The target was a bacterial type II toxin-antitoxin system toxin of the RelE/ParE family.

Target sequence: MSFRLEIRDRASDEFIESYLWYEQQRNGLGEEFHDEVEEHFAFLRERPEGFAKWRGPYKKINLKRFPYIIVFRVVKDAVVVFSVFHTRRDPKRWGRRR

Starting nanobody, numbered sequentially rather than by an antibody scheme: DVQLVESGGGSVQAGGSLRLSCAASGKTDHIINMGWFRQAPGKEREGVAAGSRLSSRTYYADSVKGRFTVSLDNAENTVYLQMNSLKPEDTALYYCAAENVPRRPNTDPEDYDYWGQGTQVTVSS

Computed backbone of the complex, before any changes:
């Protein structure tokens, strides 16, 4: 039916750091960020196959309200999330430090 | 690699209170939600309450709303379940669970990656 969703430690760390940063900017902004990420995760669990490749085997989906991408792969019956990456950082650096 | 250890179970008369604790150890930095489940003999495991380590978001099963309160202490990596106005039907083995996926706290057991061994709660008439 739906895909199982897994998240790698790096992606979880990136999400938590970003959530906390947004909460420091304005109370509730991190919650808005969380809501959008959750919405995309729910969509990926239902329909992960319709996304273009981004780098090698990795696919991405852009958030609409926040300058982030979710980097993932579909592996058997799971969507595996590798990164929640800020697009206004240097995008060339994704993959080098990870 | 997260280990969860529940404590605080026991026997109490109907109308009484108990407080359950669940301490997390290991790679706890990634845990986003923690929750409580229970299983009575001959029944399926059911969700009770869940909370977020990041926010004040909580979720409660209808059968426990107003009686049970979930809370988290991030400094101690511990989730609590305060159970008030206990009823005999609350008798069950109570499990702590944790997940590291960023979603709203919920009581869907398939969403939880890590589980404790359980602590028994018995409520007598």
């Amino acid at each position: 039916m739906s895909f199982r969703l897994e998240i790698r430690d790096r992606a979880s760390d990136e999400f938590i750091e970003s959530y906390l940063w947004y909460e420091q900017q304005r109370n509730g902004l991190g919650e808005e960020f969380h809501d959008e990420v959750e919405e995309h995760f729910a969509f990926l669990r239902e329909r992960p196959e319709g996304f273009a490749k981004w780098r090698g085997p990795y696919k991405k989906i852009n958030l609409k309200r926040f300058p982030y991408i979710i980097v993932f792969r579909v592996v058997k019956d799971a969507v595996v999330v590798f990164s929640v990456f800020h697009t206004r950082r240097d995008p060339k650096r994704w993959g080098r430090r990870r | 690699d997260v280990q969860l250890v529940e404590s605080g179970g026991g026997s109490v008369q109907a109308g009484g209170s108990l407080r359950l604790s669940c301490a997390a150890s290991g790679k706890t930095d990634h845990i986003i939600n923690m929750g409580w489940f229970r299983q009575a003999p001959g029944k399926e495991r059911e969700g009770v309450a869940a909370g977020s380590r990041l926010s004040s978001r909580t979720y409660y099963a209808d059968s426990v709303k107003g009686r049970f309160t979930v809370s988290l202490d991030n400094a101690e990596n511990t989730v609590y379940l305060q159970m008030n106005s206990l009823k005999p039907e609350d008798t069950a083995l109570y499990y702590c669970a944790a997940e590291n996926v960023p979603r709203r706290p919920n009581t869907d057991p398939e969403d939880y990656d890590y589980w404790g061994q359980g602590t028994q709660v018995t409520v007598s008439s």

All structures and effects on binding described here were computed, and none has been checked by experiment.

## Round 1

The nanobody received L54F in CDR2 and R104Y in CDR3. L54 had rested against target F15, I16 and Y19, while R104 had formed salt bridges with target D35 and E38. Predicted binding was essentially unchanged, and the starting design was retained. F54 traded target F15 for L20, and Y104 replaced the salt bridges with a hydrogen bond to target D35. Gains and losses may have offset each other.

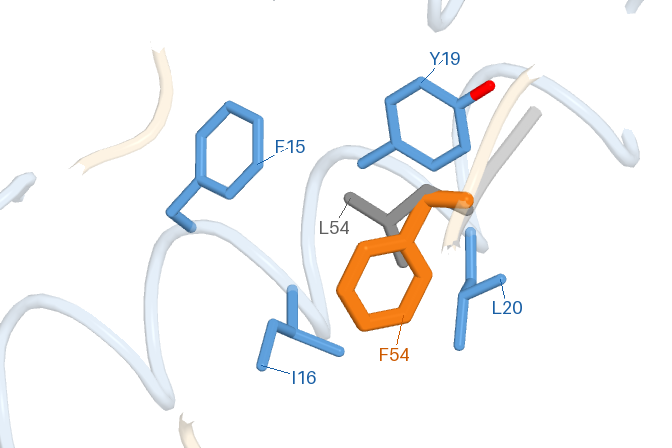
L54F beside target F15, I16, Y19 and L20, with the old side chain gray, the new one orange and target residues blue. The close-ups each come from a single predicted structure, whose polar contacts are dashed; only those that persist from model to model count as bonds in the text.

## Round 2

E110S replaced a CDR3 glutamate that had no persistent contact with the target. The variant was predicted to bind about as tightly as the starting design and was set aside. Serine made no lasting contact either, which probably explains the indifference.

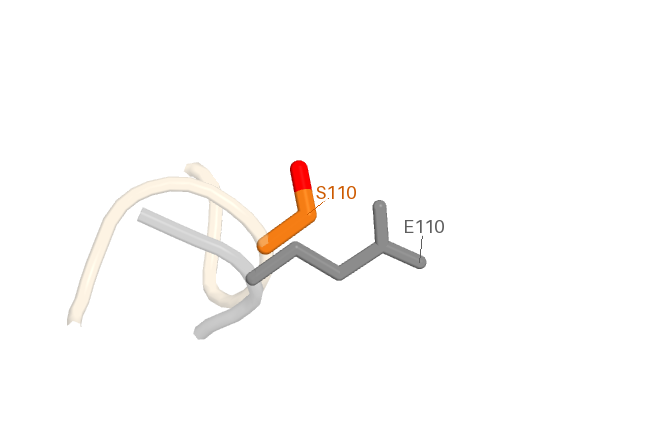
E110S, with no target residue near enough to be drawn.

## Round 3

I32W in CDR1 was paired with L54F. Both original residues had touched target F15 and I16, and L54 had also reached Y19. The pair was predicted to bind much more tightly and became the best design so far. W32 kept the isoleucine's contacts and added target Y19 and H34, while F54 lay against target I16, Y19 and L20. The large rings plausibly covered this mostly hydrophobic helical surface more fully, although their separate contributions were not resolved here.

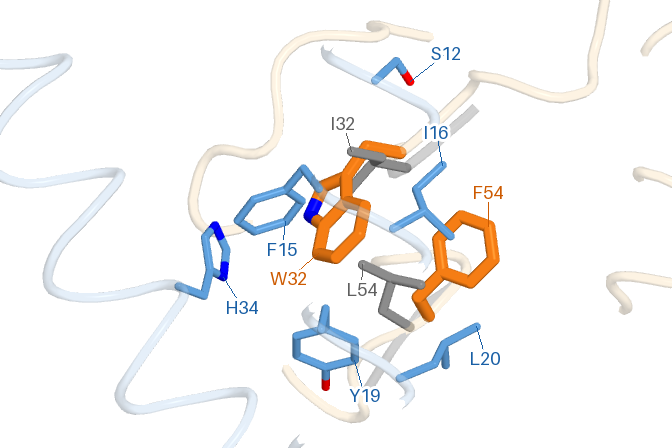
I32W and L54F with target S12, F15, I16, Y19, L20 and H34.

## Round 4

This round combined S56D in CDR2 with D111T in CDR3. S56 had only grazed target E31, whereas D111 had formed a salt bridge with target R45. Binding was predicted to be much weaker, and both changes were dropped. T111 scarcely reached R45, and D56 found no stable partner. Losing the ion pair could have been costly, as could placing a carboxylate near the acidic E31.

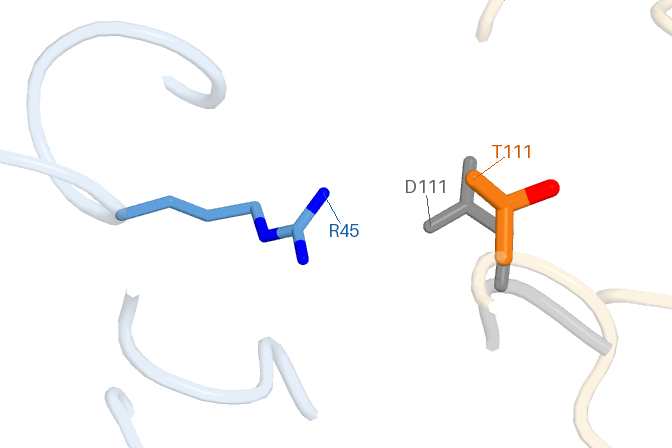
D111T with target R45.

## Round 5

P102F altered a CDR3 proline nestled against target I7, F15 and F41. The variant was predicted to bind far more weakly and was discarded. F102 retained target I7 and F15 and reached S12 and I16, but both it and the neighboring binder residue V101 lost target F41. The bulky ring may have fitted poorly, and removing proline may have loosened the loop.

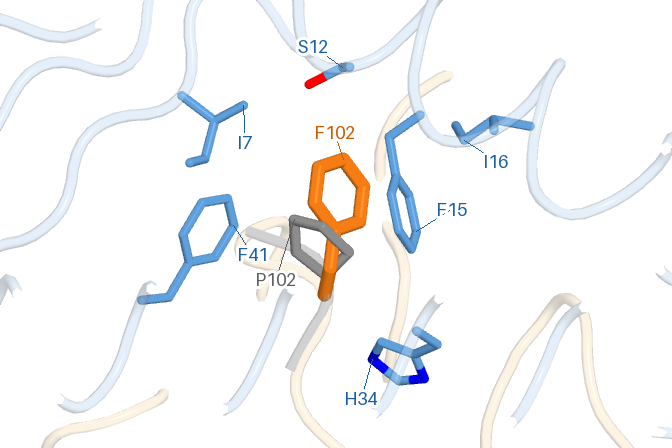
P102F with target I7, S12, F15, I16, H34 and F41.

## Round 6

D29E in CDR1 was introduced with R104Y. D29 had brushed target I16, and R104 had paired with target D35 and E38. With both changes, the nanobody was predicted to bind more tightly, and it became the best design so far. E29 remained peripheral. Y104 lay along target H34, D35 and E38 and hydrogen-bonded to D35, while binder R103 gained a salt bridge with target E38 and contact with F41. This rearrangement may have outweighed the lost ion pairs, but neither change was tested alone, and R104Y had brought no net gain alongside L54F in round 1.

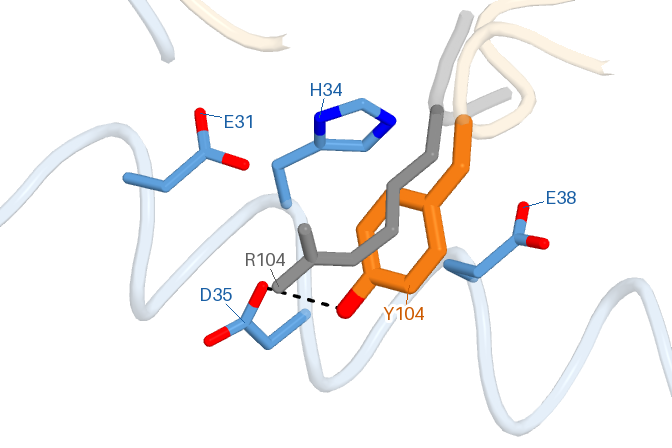
R104Y with target E31, H34, D35 and E38.

## Round 7

F54M and P102V were made together. F54 had covered target I16, Y19 and L20, and P102 had contacted target I7, F15 and F41. The prediction was for much weaker binding, so neither was kept. The variant could not be placed reliably on the target, leaving its contacts and the cause uncertain. Both replacements were hydrophobic, which suggested that hydrophobicity alone was insufficient at one or both sites.

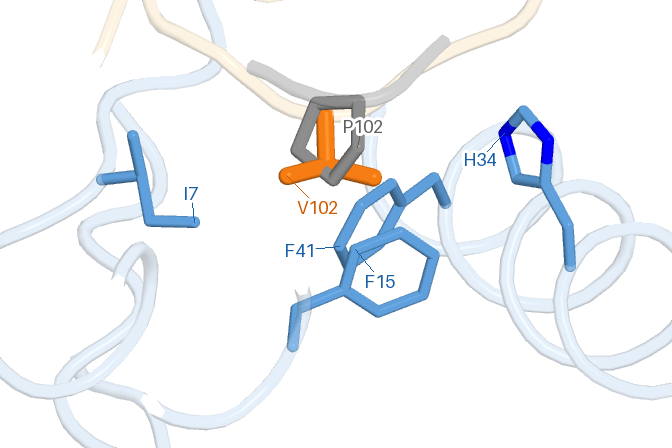
P102V, laid onto the earlier design's pose, with target I7, F15, H34 and F41.

## Round 8

E99G removed a side chain near the start of CDR3 that had no steady partner on the target. This variant was predicted to bind more tightly and was carried forward as the best design so far. G99 also stayed clear of the target, so contacts did not explain the gain. An effect on loop conformation, or reduced negative charge near an acidic surface, was possible.

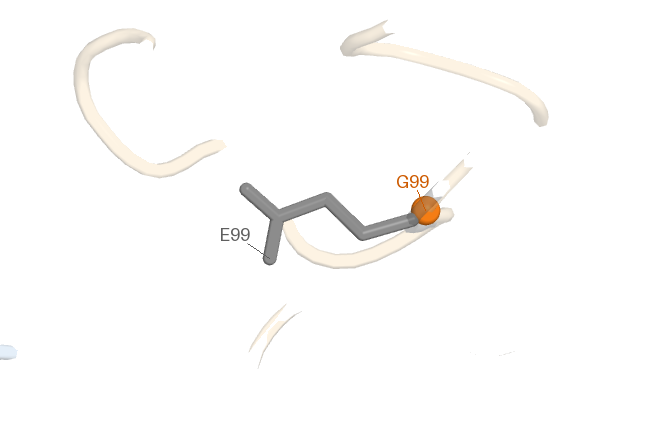
E99G, with no target residue within drawing range.

## Round 9

W32F and F54Y exchanged aromatic residues in CDR1 and CDR2. W32 had touched target F15, I16, Y19 and H34, and F54 had touched target I16, Y19 and L20. The resulting nanobody was predicted to bind more weakly and was not adopted. Y54 preserved the phenylalanine's packing, but F32 fell short of target Y19. Hydrogen bonds from binder H30 to target D9 and from binder S55 to target E31 also disappeared. Reduced coverage by the smaller ring was a plausible cause, though the added hydroxyl could have contributed.

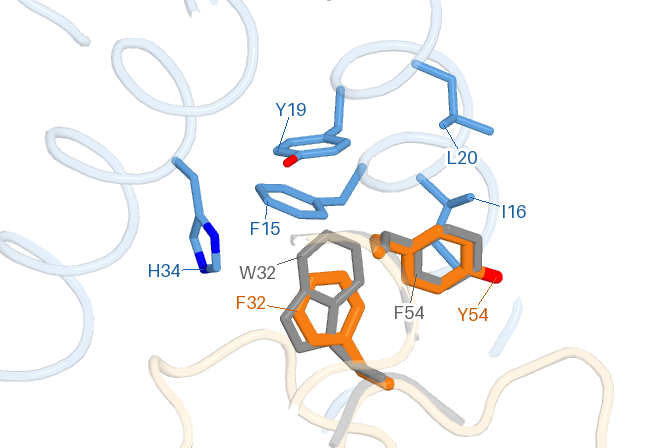
W32F and F54Y with target F15, I16, Y19, L20 and H34.

## Round 10

W32I and Y104R restored two starting residues. W32 had spanned target F15, I16, Y19 and H34, and Y104 had lain along target H34, D35 and E38. Predicted binding was much weaker, and the best design so far stood. I32 reached only target F15 and I16. R104 regained its salt bridges with target D35 and E38, but neither residue packed against H34. Aromatic coverage at these positions, taken together, appeared more valuable than the recovered ion pairs.

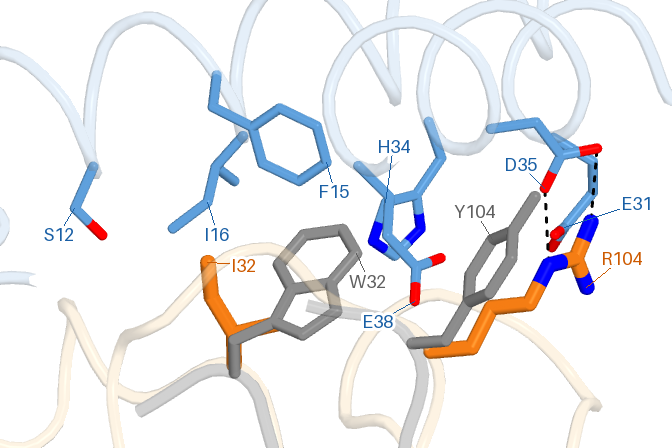
Y104R and W32I with target S12, F15, I16, E31, H34, D35 and E38.

## Round 11

F54Q was combined with R103N in CDR3. F54 had rested on target I16, Y19 and L20, while R103 had contacted target F41 and formed a salt bridge with E38, despite the nearby positive charge of R45. The combination was predicted to bind far more weakly and was rejected. Q54 retained only target Y19, and N103 merely skimmed target H34, E38 and R45. Smaller, neutral amides probably supplied neither the hydrophobic surface nor the charge pairing of their predecessors.

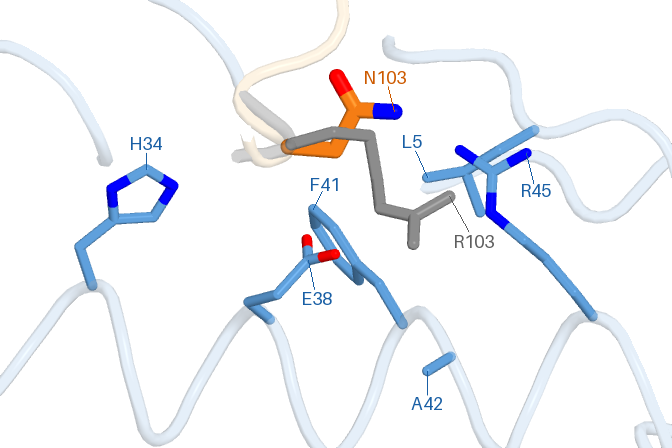
R103N with target L5, H34, E38, F41, A42 and R45.

## Round 12

S55G in CDR2 accompanied Y104R. S55 had hydrogen-bonded to target E31, and Y104 to target D35 while also lying against H34 and E38. Much weaker binding was predicted, and the changes were abandoned. No dependable binding arrangement emerged, so the explanation remained tentative. Glycine necessarily removed the serine hydroxyl, and arginine removed the tyrosine ring; either loss could have mattered.

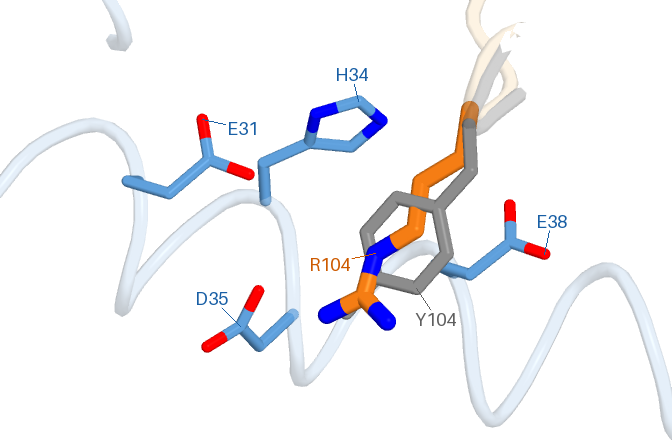
Y104R, superimposed on the earlier design's pose, with target E31, H34, D35 and E38.

## Round 13

I31L and W32Y altered adjacent CDR1 residues. I31 had no sustained target contact, whereas W32 had touched target F15, I16, Y19 and H34. This nanobody was predicted to bind much more weakly and was not retained. L31 remained off the interface. Y32 kept target F15 and hydrogen-bonded to H34 but lost I16 and Y19, and binder V101 and R103 both lost target F41. The new hydrogen bond apparently did not compensate for the reduced packing, although an indirect effect of L31 could not be excluded.

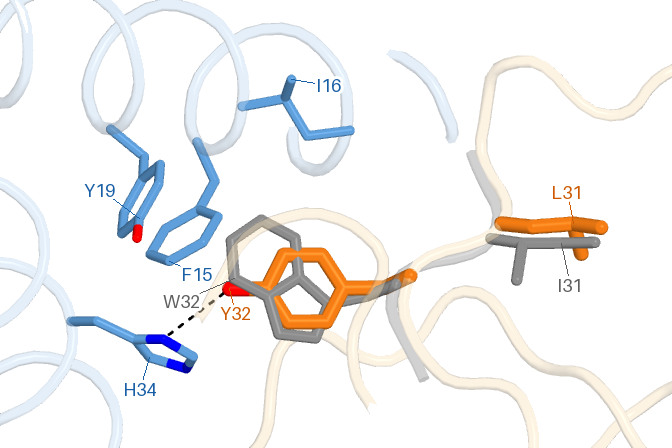
W32Y and I31L with target F15, I16, Y19 and H34.

## Round 14

R103H replaced the arginine that had paired with target E38 and leaned on F41. Binding was predicted to weaken, so arginine stayed. H103 touched target L5 and hydrogen-bonded to E38, without the salt bridge or the F41 contact. As with asparagine, a shorter and largely uncharged side chain seemed less suited to engaging both residues.

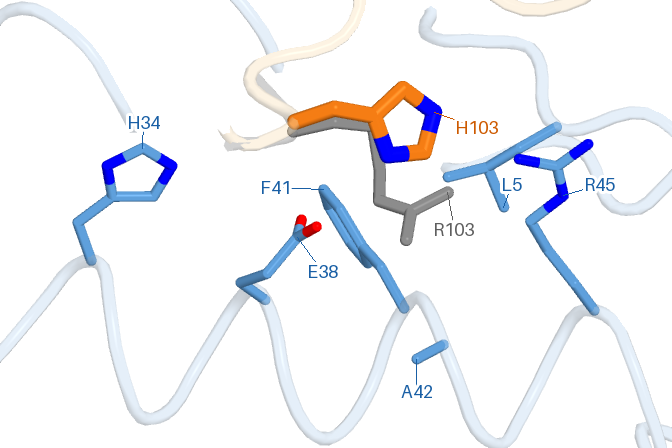
R103H with target L5, H34, E38, F41, A42 and R45.

## Round 15

S55L replaced the CDR2 serine that had hydrogen-bonded to target E31. The variant was predicted to bind more weakly and was set aside. L55 gained contact with target Y19 and H34 but could not donate a side-chain hydrogen bond. A small polar residue probably suited the neighboring carboxylate better than added hydrophobic bulk did.

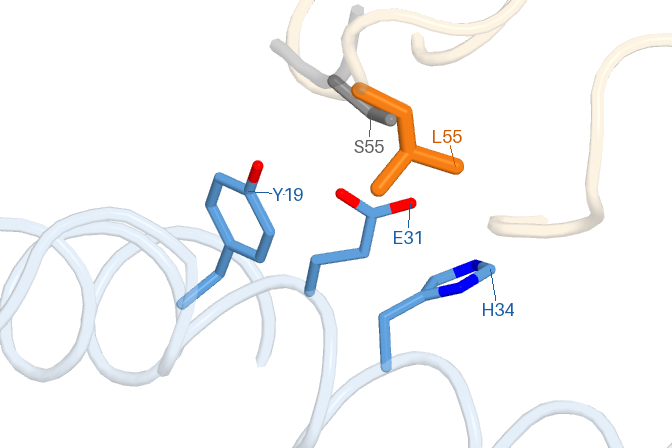
S55L with target Y19, E31 and H34.

## Round 16

F54I replaced the ring that had covered target I16, Y19 and L20. Weaker binding was predicted, and phenylalanine was kept. I54 touched the same residues, so the identity of its partners did not explain the difference. The broader, flat ring may have fitted them more closely.

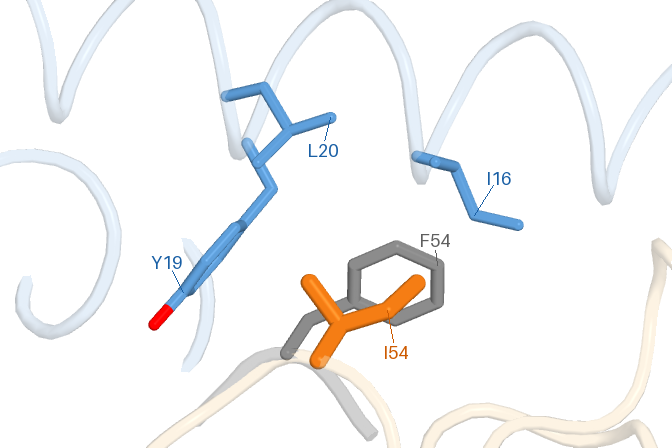
F54I with target I16, Y19 and L20.

## Final design and target preferences

The best design overall came from round 8. It carried D29E, I32W, L54F, E99G and R104Y and was predicted to bind much more tightly than the starting nanobody, with a confidently modeled interface.

Final sequence: DVQLVESGGGSVQAGGSLRLSCAASGKTEHIWNMGWFRQAPGKEREGVAAGSRFSSRTYYADSVKGRFTVSLDNAENTVYLQMNSLKPEDTALYYCAAGNVPRYPNTDPEDYDYWGQGTQVTVSS

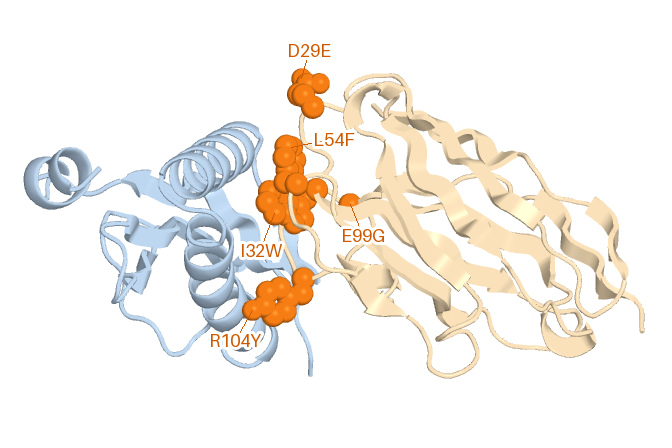
The final complex, with the target pale blue, the binder pale orange and side chains differing from the start shown as orange spheres.

The predictions favored broad aromatic coverage of target F15, I16, Y19, L20 and H34, supplied by binder W32 and F54. In CDR3, compact V101 and P102 together covered target L5, E6, I7, F15 and F41. Beside them, the models favored the long, positive R103 against target E38 and F41 and, with support only from paired changes, Y104 along target H34, D35 and E38. Glycine was preferred to glutamate at binder position 99, without direct contact.

Polar partners completed the modeled interface. Binder S55 hydrogen-bonded to target E31, and binder R57 paired with target E31 and D35. Binder K27 and H30 engaged target D9, with H30 also reaching D13, although K27, H30 and R57 were never varied. Binder D108, E110 and D111 formed salt bridges with target R45 in the final model.

The predictions argued against smaller side chains at binder positions 32 and 54, replacing P102, shortening R103 or removing the S55 hydroxyl. They also disfavored adding an acid at position 56 while removing the one at 111. Several of these preferences rested on paired changes and remained uncertain for the individual positions.